# Substitutions in a minibinder against a bacterial HNH endonuclease

The target is a bacterial HNH endonuclease, possibly a single domain of it.

Target sequence: MTDYDSERRRQRALERLGTNNPRCVICGKANPHCLERHHILGRTHGDETVIVCRNCHRELSDRQKDHPKQIGDPPSLGENVGYLLLNLADLFAELIEVLRHYGRQLIDRARAEMPTVGGQP

Starting binder: NKEKREEVARRLRKALKKLFIAMTNFQESLINFIRAFRNLEKAKREGKGSDEAEREYREAFRRFFRALKELLEQFQEVIELLQEL

In silico complex, binder last:
């Protein structure tokens, strides 16, 4: 009973995401219950989406609050491209932080593996 | 263990090469998209006949977004290998 209900919920999540192997394009989280489709560059150029986890989506939404206020209604072509480039910059900033995380982790692990008495070659 | 780490490292080197190719393709597509934007902006500013520039702008965006998705896929392959390392 529990396994059947859990598998049904998983299948519904995969259908919502549109893939059988979903993962966050930023951090790699694969739990479909934590994933959603997001208009990573905004909606002005169509309905293109990528999959992100809720945490990465929240971080991107928070960065978006620091964007300059929209003046045009509707926004001009230049404003739309400008916000697209800021959203792209926010995405790359998140990717950079992932790299910094793993770089630090690997360095820390290598230092922890060093012999305390000065290992020999 | 050491044999597993060496195999992951070989796969990581290969994945990094694919990532760099995807980065190059993305850069070219971004430049083309910005050029198409500037062409459309100019056509609108000069008045008439912007339909061709609009079509080229939309196509350049589609190619740019496809290249972005490919870059993100290659980035995640690298991350998966870093997690195994």

All structures and outcomes here are computed predictions about the interface, and none has been checked by experiment.

## Trial 1: I34V, L72Y, L82M

We begin with I34V, L72Y and L82M, which the calculation strongly disfavors. In the parent sequence, our running best, Ile34 meets the target's Leu85, Leu82 meets its Tyr102, and Leu72 nestles among its Val25, Leu91 and Leu95. Tyrosine may be too bulky for that hydrophobic cluster, but the variant cannot be placed reliably, so we cannot check.

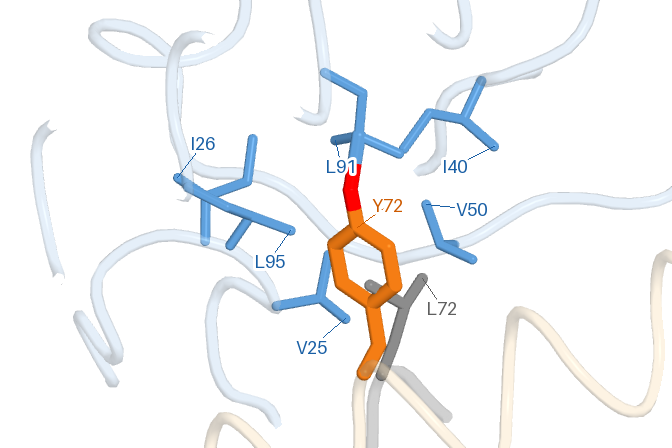
L72Y near target Val25, Leu91 and Leu95, with the old side chain gray, the new one orange and target residues blue. Each close-up shows one of several predicted models, with close polar atoms joined by dashes; the text goes by what most predictions agree on, which may be fewer bonds.

## Trial 2: L71I, I79L

The calculation is indifferent to L71I with I79L, so we keep the parent sequence. On the binder's second helix, position 71 lets go of target Phe92, while position 79 trades target Val98 for Cys27 and retains Tyr102. Binder Leu68 now reaches Phe92, perhaps compensating.

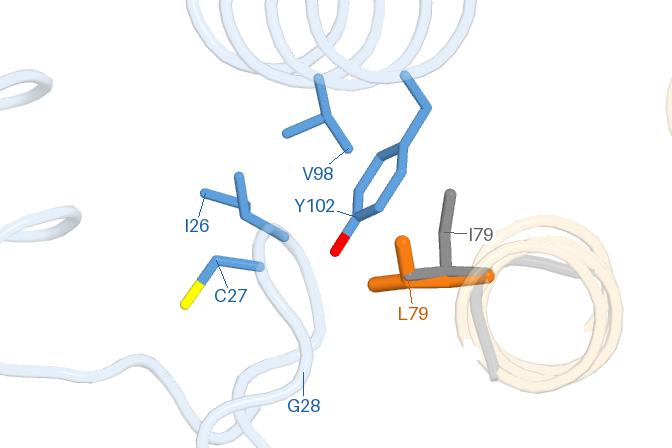
I79L beside target Cys27, Val98 and Tyr102.

## Trial 3: F37L, L72I

F37L with L72I is strongly disfavored, and no dependable complex emerges. Phe37, on the binder's first helix, ordinarily covers target Leu77, Gly78 and Val81. Both substitutions stay hydrophobic, which suggests that size or shape matters at one or both sites.

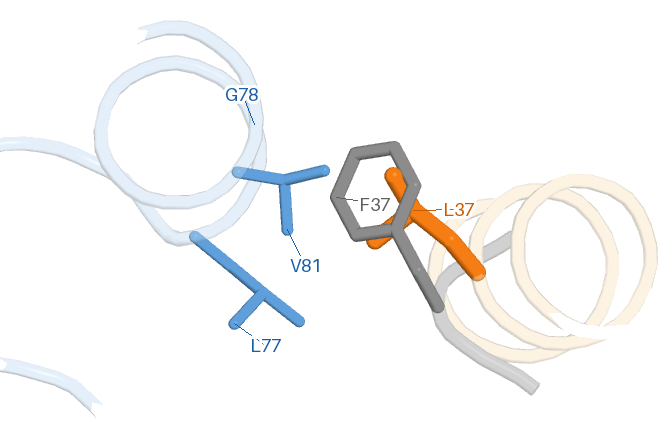
F37L facing target Leu77, Gly78 and Val81.

## Trial 4: E41S, L72K, Q83T

Next come E41S, L72K and Q83T, heavily disfavored by the calculation. In the parent sequence, Glu41 only grazes target Leu77, whereas Gln83 hydrogen-bonds to target Tyr102. The variant's placement is uncertain, but burying lysine's charge in Leu72's nonpolar site is a plausible cost.

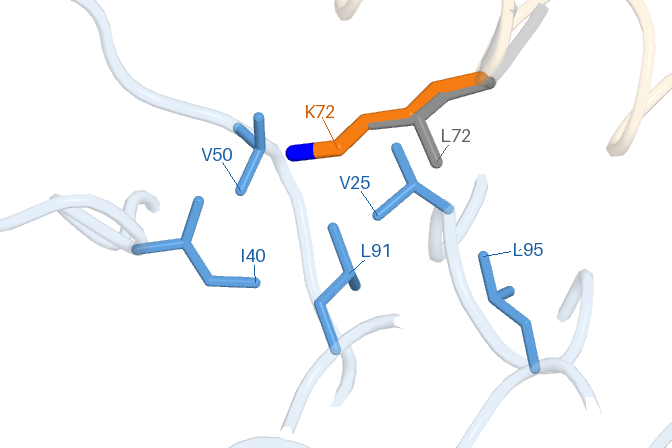
L72K among target Val25, Leu91 and Leu95.

## Trial 5: L30I, Y57F

The calculation disfavors L30I with Y57F. Binder position 30 makes only glancing contact either way. Phe57 still lies against target His45 and Leu77 and adds Val81, but without tyrosine's hydroxyl it loses the hydrogen bond to His45. That bond may be worth more than the extra packing.

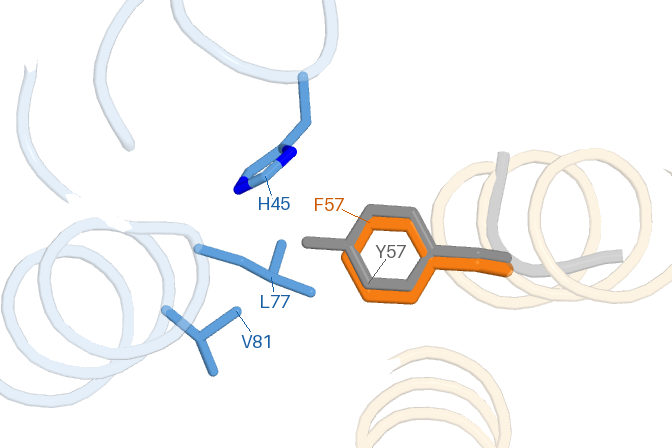
Y57F with target His45, Leu77 and Val81.

## Trial 6: F26L, F37Q, K69L

Together, F26L, F37Q and K69L are strongly disfavored. We remove the ring resting on target Leu88 and Phe92, the ring covering Leu77, and the charge paired with Glu48. No trustworthy arrangement remains, and any of these losses could be responsible.

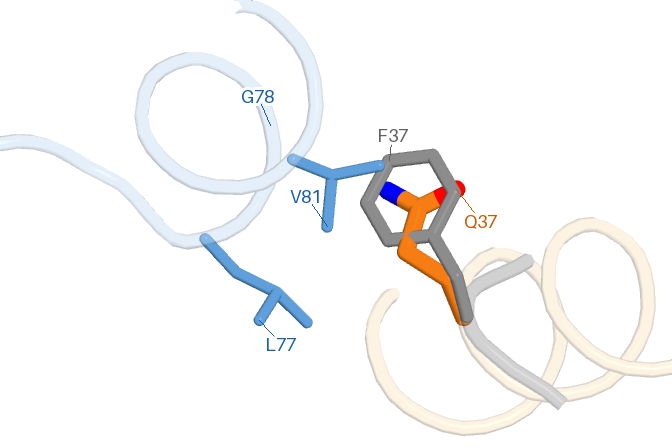
F37Q opposite target Leu77, Gly78 and Val81.

## Trial 7: R5Y, F65I

R5Y with F65I is disfavored by a wide margin. In the parent sequence, Arg5 forms a salt bridge with target Glu113, and Phe65 leans on target Leu41 and Glu48. Tyrosine lacks the charge and isoleucine the broad ring; without a reliable model, either explanation stays open.

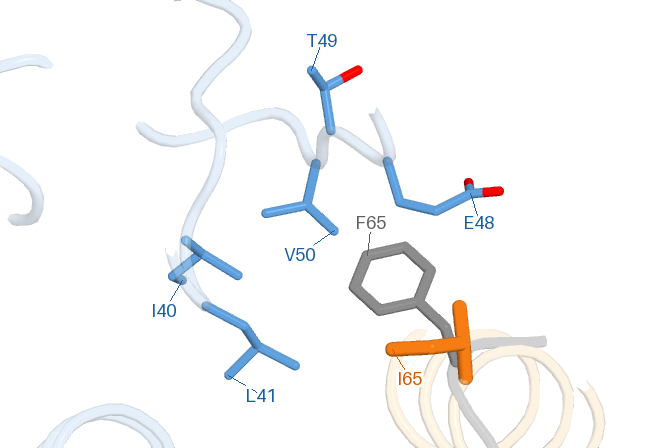
F65I near target Ile40, Leu41 and Glu48.

## Trial 8: L30E, F33Y, K69R

Now take L30E, F33Y and K69R, which the calculation disfavors. Binder Arg69 keeps the salt bridge to target Glu48 and adds a hydrogen bond to Thr49's backbone, but approaches the target's positive Arg37. Binder Tyr33 loses target Val81, and Glu30 puts a charge beside target Leu85. These costs may outweigh the new bond.

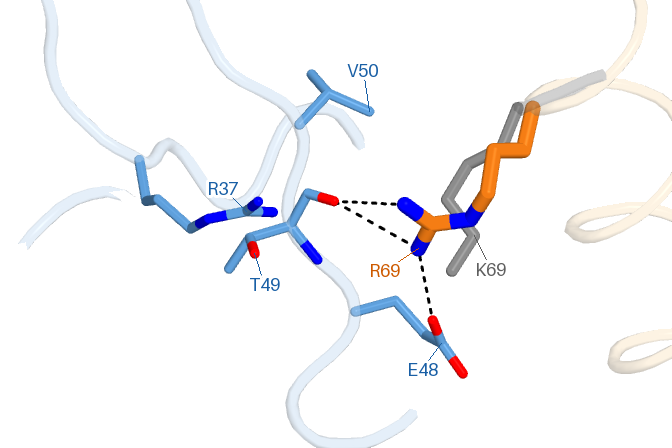
K69R with target Arg37, Glu48 and Thr49.

## Trial 9: R5Q, F33L, L71Q

The combination of R5Q, F33L and L71Q is disfavored. Gln5 gives up the salt bridge to target Glu113, the smaller Leu33 loses target Val81 and only brushes Leu84, and polar Gln71 scarcely reaches target Phe92. The interface thins at each site, which probably explains the result.

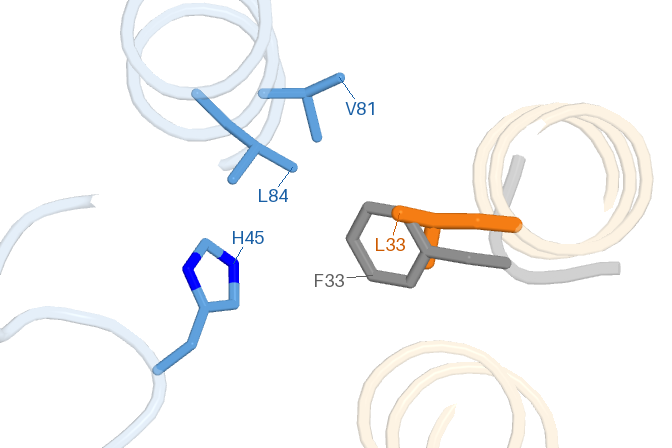
F33L beside target His45, Val81 and Leu84.

## Trial 10: K44I, I79V

K44I with I79V is favored by the calculation, and both enter the parent sequence. Ile44 lightly touches target Leu77, where lysine made no lasting contact. Val79 keeps target Tyr102 but loses Val98. A nonpolar neighbor may suit Leu77, though these contacts hardly explain the gain.

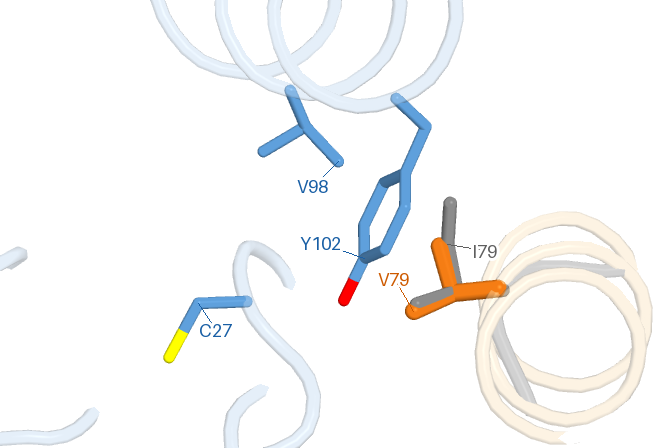
I79V near target Cys27, Val98 and Tyr102.

## Trial 11: Y57T, F65D

Against this new parent sequence, Y57T with F65D is strongly disfavored. The short Thr57 loses target His45 and Leu77 altogether. Asp65 hydrogen-bonds to the backbone of target Asp47 and Glu48, but gives up Phe65's contacts with Ile40 and Val50. Lost aromatic packing and a negative charge beside acidic residues probably both hurt.

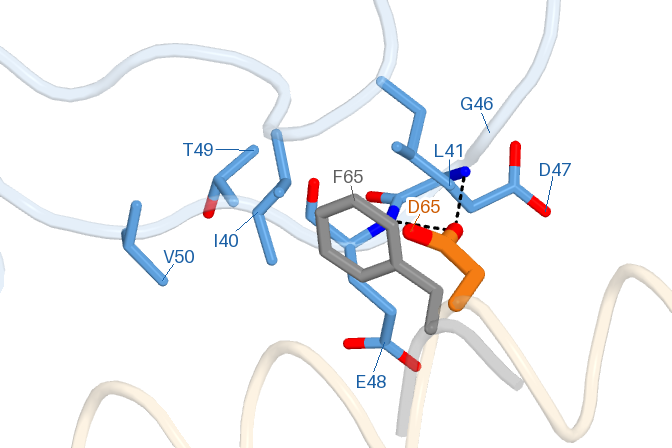
F65D among target Ile40, Leu41, Asp47 and Glu48.

## Trial 12: L71V, F75H

L71V with F75H is neither favored nor disfavored, and the parent sequence stands. Val71 only skims target Phe92. His75 retains target Leu95 and Val98, loses Leu99, and reaches Ile26, hydrogen-bonding to its backbone. The polar gain may offset the reduced packing.

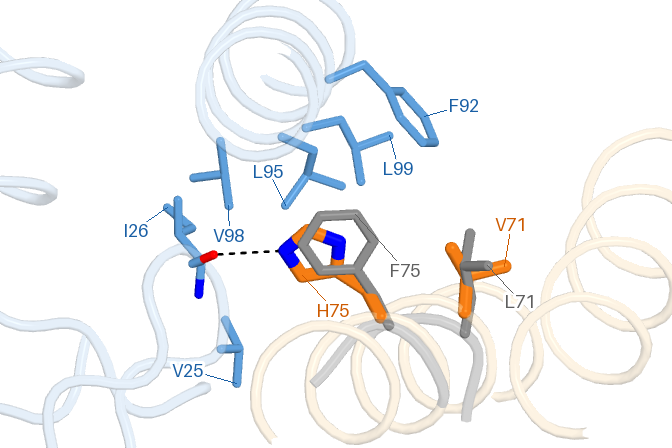
F75H and L71V with target Ile26, Phe92, Leu95 and Val98.

## Trial 13: F37L, L82A

The calculation strongly disfavors F37L with L82A and finds no convincing placement. Both substitutions shrink side chains, one facing the target's Leu77 patch and the other its Tyr102. Every trial replacing Phe37 has fared badly, which implicates that ring, although it never changes alone.

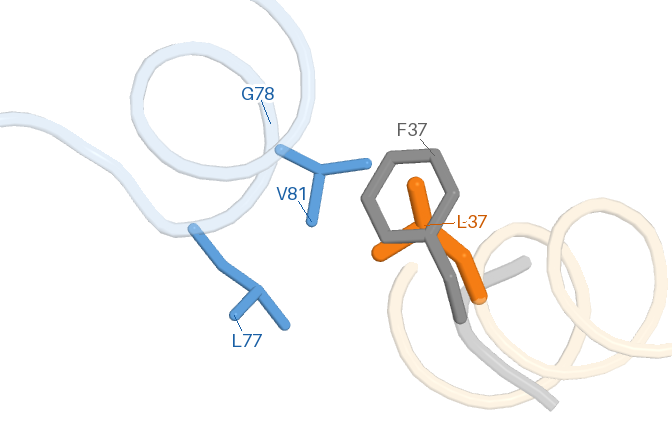
F37L alongside target Leu77, Gly78 and Val81.

## Trial 14: F61L, F65Y, Q76N

F61L, F65Y and Q76N come out disfavored. Leu61 loses target Leu84, and Tyr65 loses target Ile40 and Val50. Where Gln76 hydrogen-bonds to the backbone of target Val25, Ile26 and Gly28, the shorter Asn76 bonds to Arg23 and the Cys24 backbone. These polar contacts apparently cannot repay the lost hydrophobic ones.

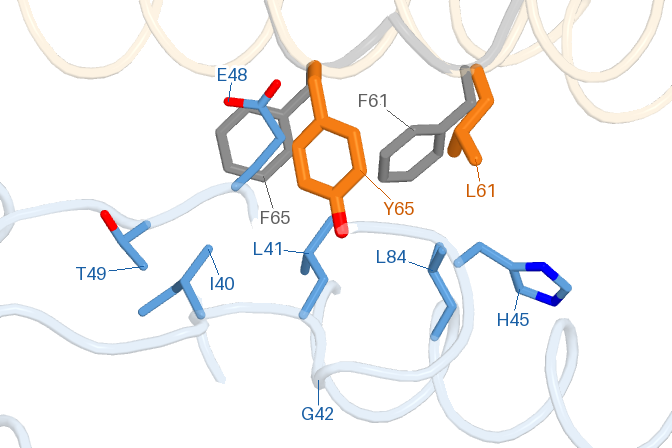
F65Y and F61L near target Leu41, His45, Glu48 and Leu84.

## Trial 15: M23F, R35K, E80V

M23F, R35K and E80V are favored by the calculation, and we carry all three forward. Binder positions 23 and 35 have no persistent target contact before or after. Val80 replaces a salt bridge to target Arg23 with packing against it. Exposed salt bridges often contribute little, so this trade may help, but we cannot separate it from the other substitutions.

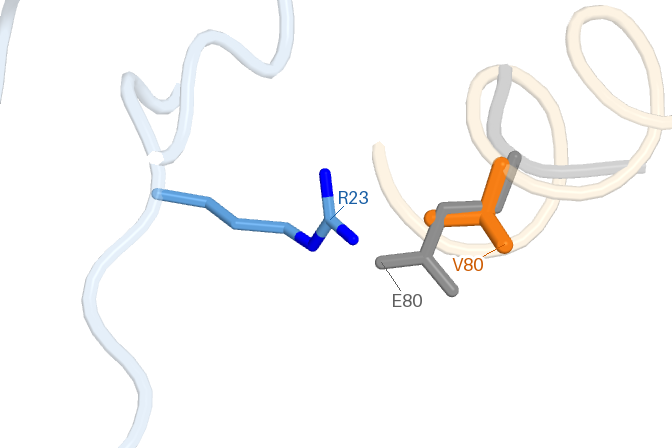
E80V beside target Arg23.

## Trial 16: F75H, Q76V

The calculation favors F75H with Q76V, and both are kept. His75 again hydrogen-bonds to the backbone of target Ile26. Val76 surrenders glutamine's backbone hydrogen bonds and rests against target Arg23 and Val25, while binder Gln83 gains a bond to the backbone of target Cys27. Since F75H with L71V is neutral, the benefit may come from Val76 or from its combination with His75 and Val80.

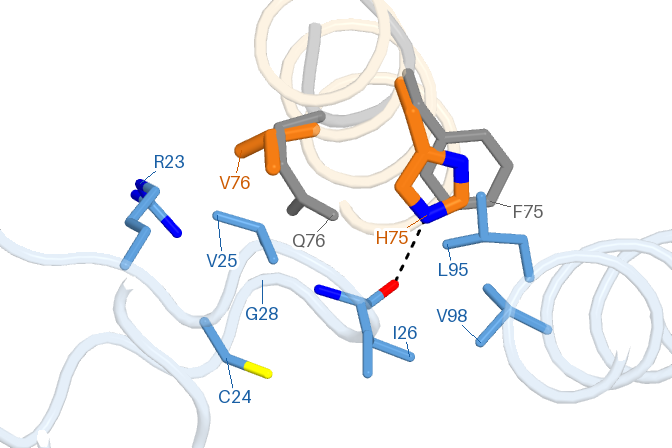
F75H and Q76V with target Arg23, Val25, Ile26 and Leu95.

## The design with M23F, R35K, K44I, F75H, Q76V, I79V and E80V

Trial 16 gives our best design overall. It is strongly favored over the start, and its interface is predicted with confidence.

Final sequence: NKEKREEVARRLRKALKKLFIAFTNFQESLINFIKAFRNLEKAIREGKGSDEAEREYREAFRRFFRALKELLEQHVEVVVLLQEL

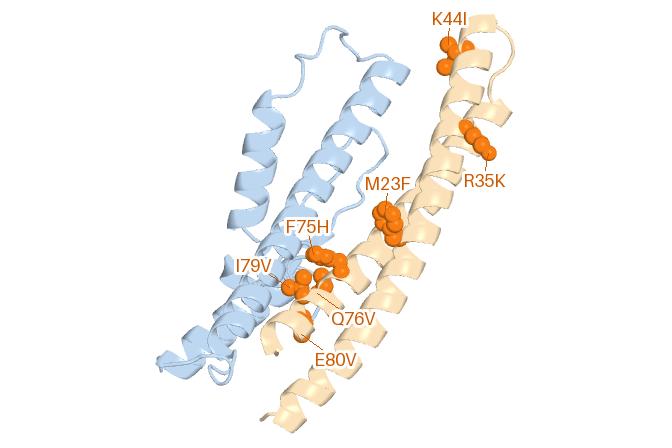
The whole final complex, with the target pale blue, the binder pale orange and side chains that differ from the start as orange spheres.

So what does this target want? The predictions favor a broad hydrophobic face against its helices. Binder Phe26, Phe33, Phe37, Phe61 and Phe64 supply rings along the target stretch from Leu77 to Phe92. Binder Leu68 and Leu72 meet target Leu91, and binder Phe65 covers target Ile40 and Leu41.

Around that face, the favored designs keep polar partners: binder Tyr57 for target His45, Lys69 for Glu48, Arg5 for Glu113, and Gln83 for Tyr102. Beside the target loop from Arg23 to Cys27, the predictions favor histidine at binder position 75 together with valines at 76 and 80. Positions 71 and 79 appear to tolerate other aliphatic side chains.

The predictions argue against shrinking the aromatics at binder positions 33, 37, 57, 61 and 65, replacing Leu72, or placing charge against hydrophobic patches or near like charges. Every trial changes several residues at once, so each of these preferences remains an inference.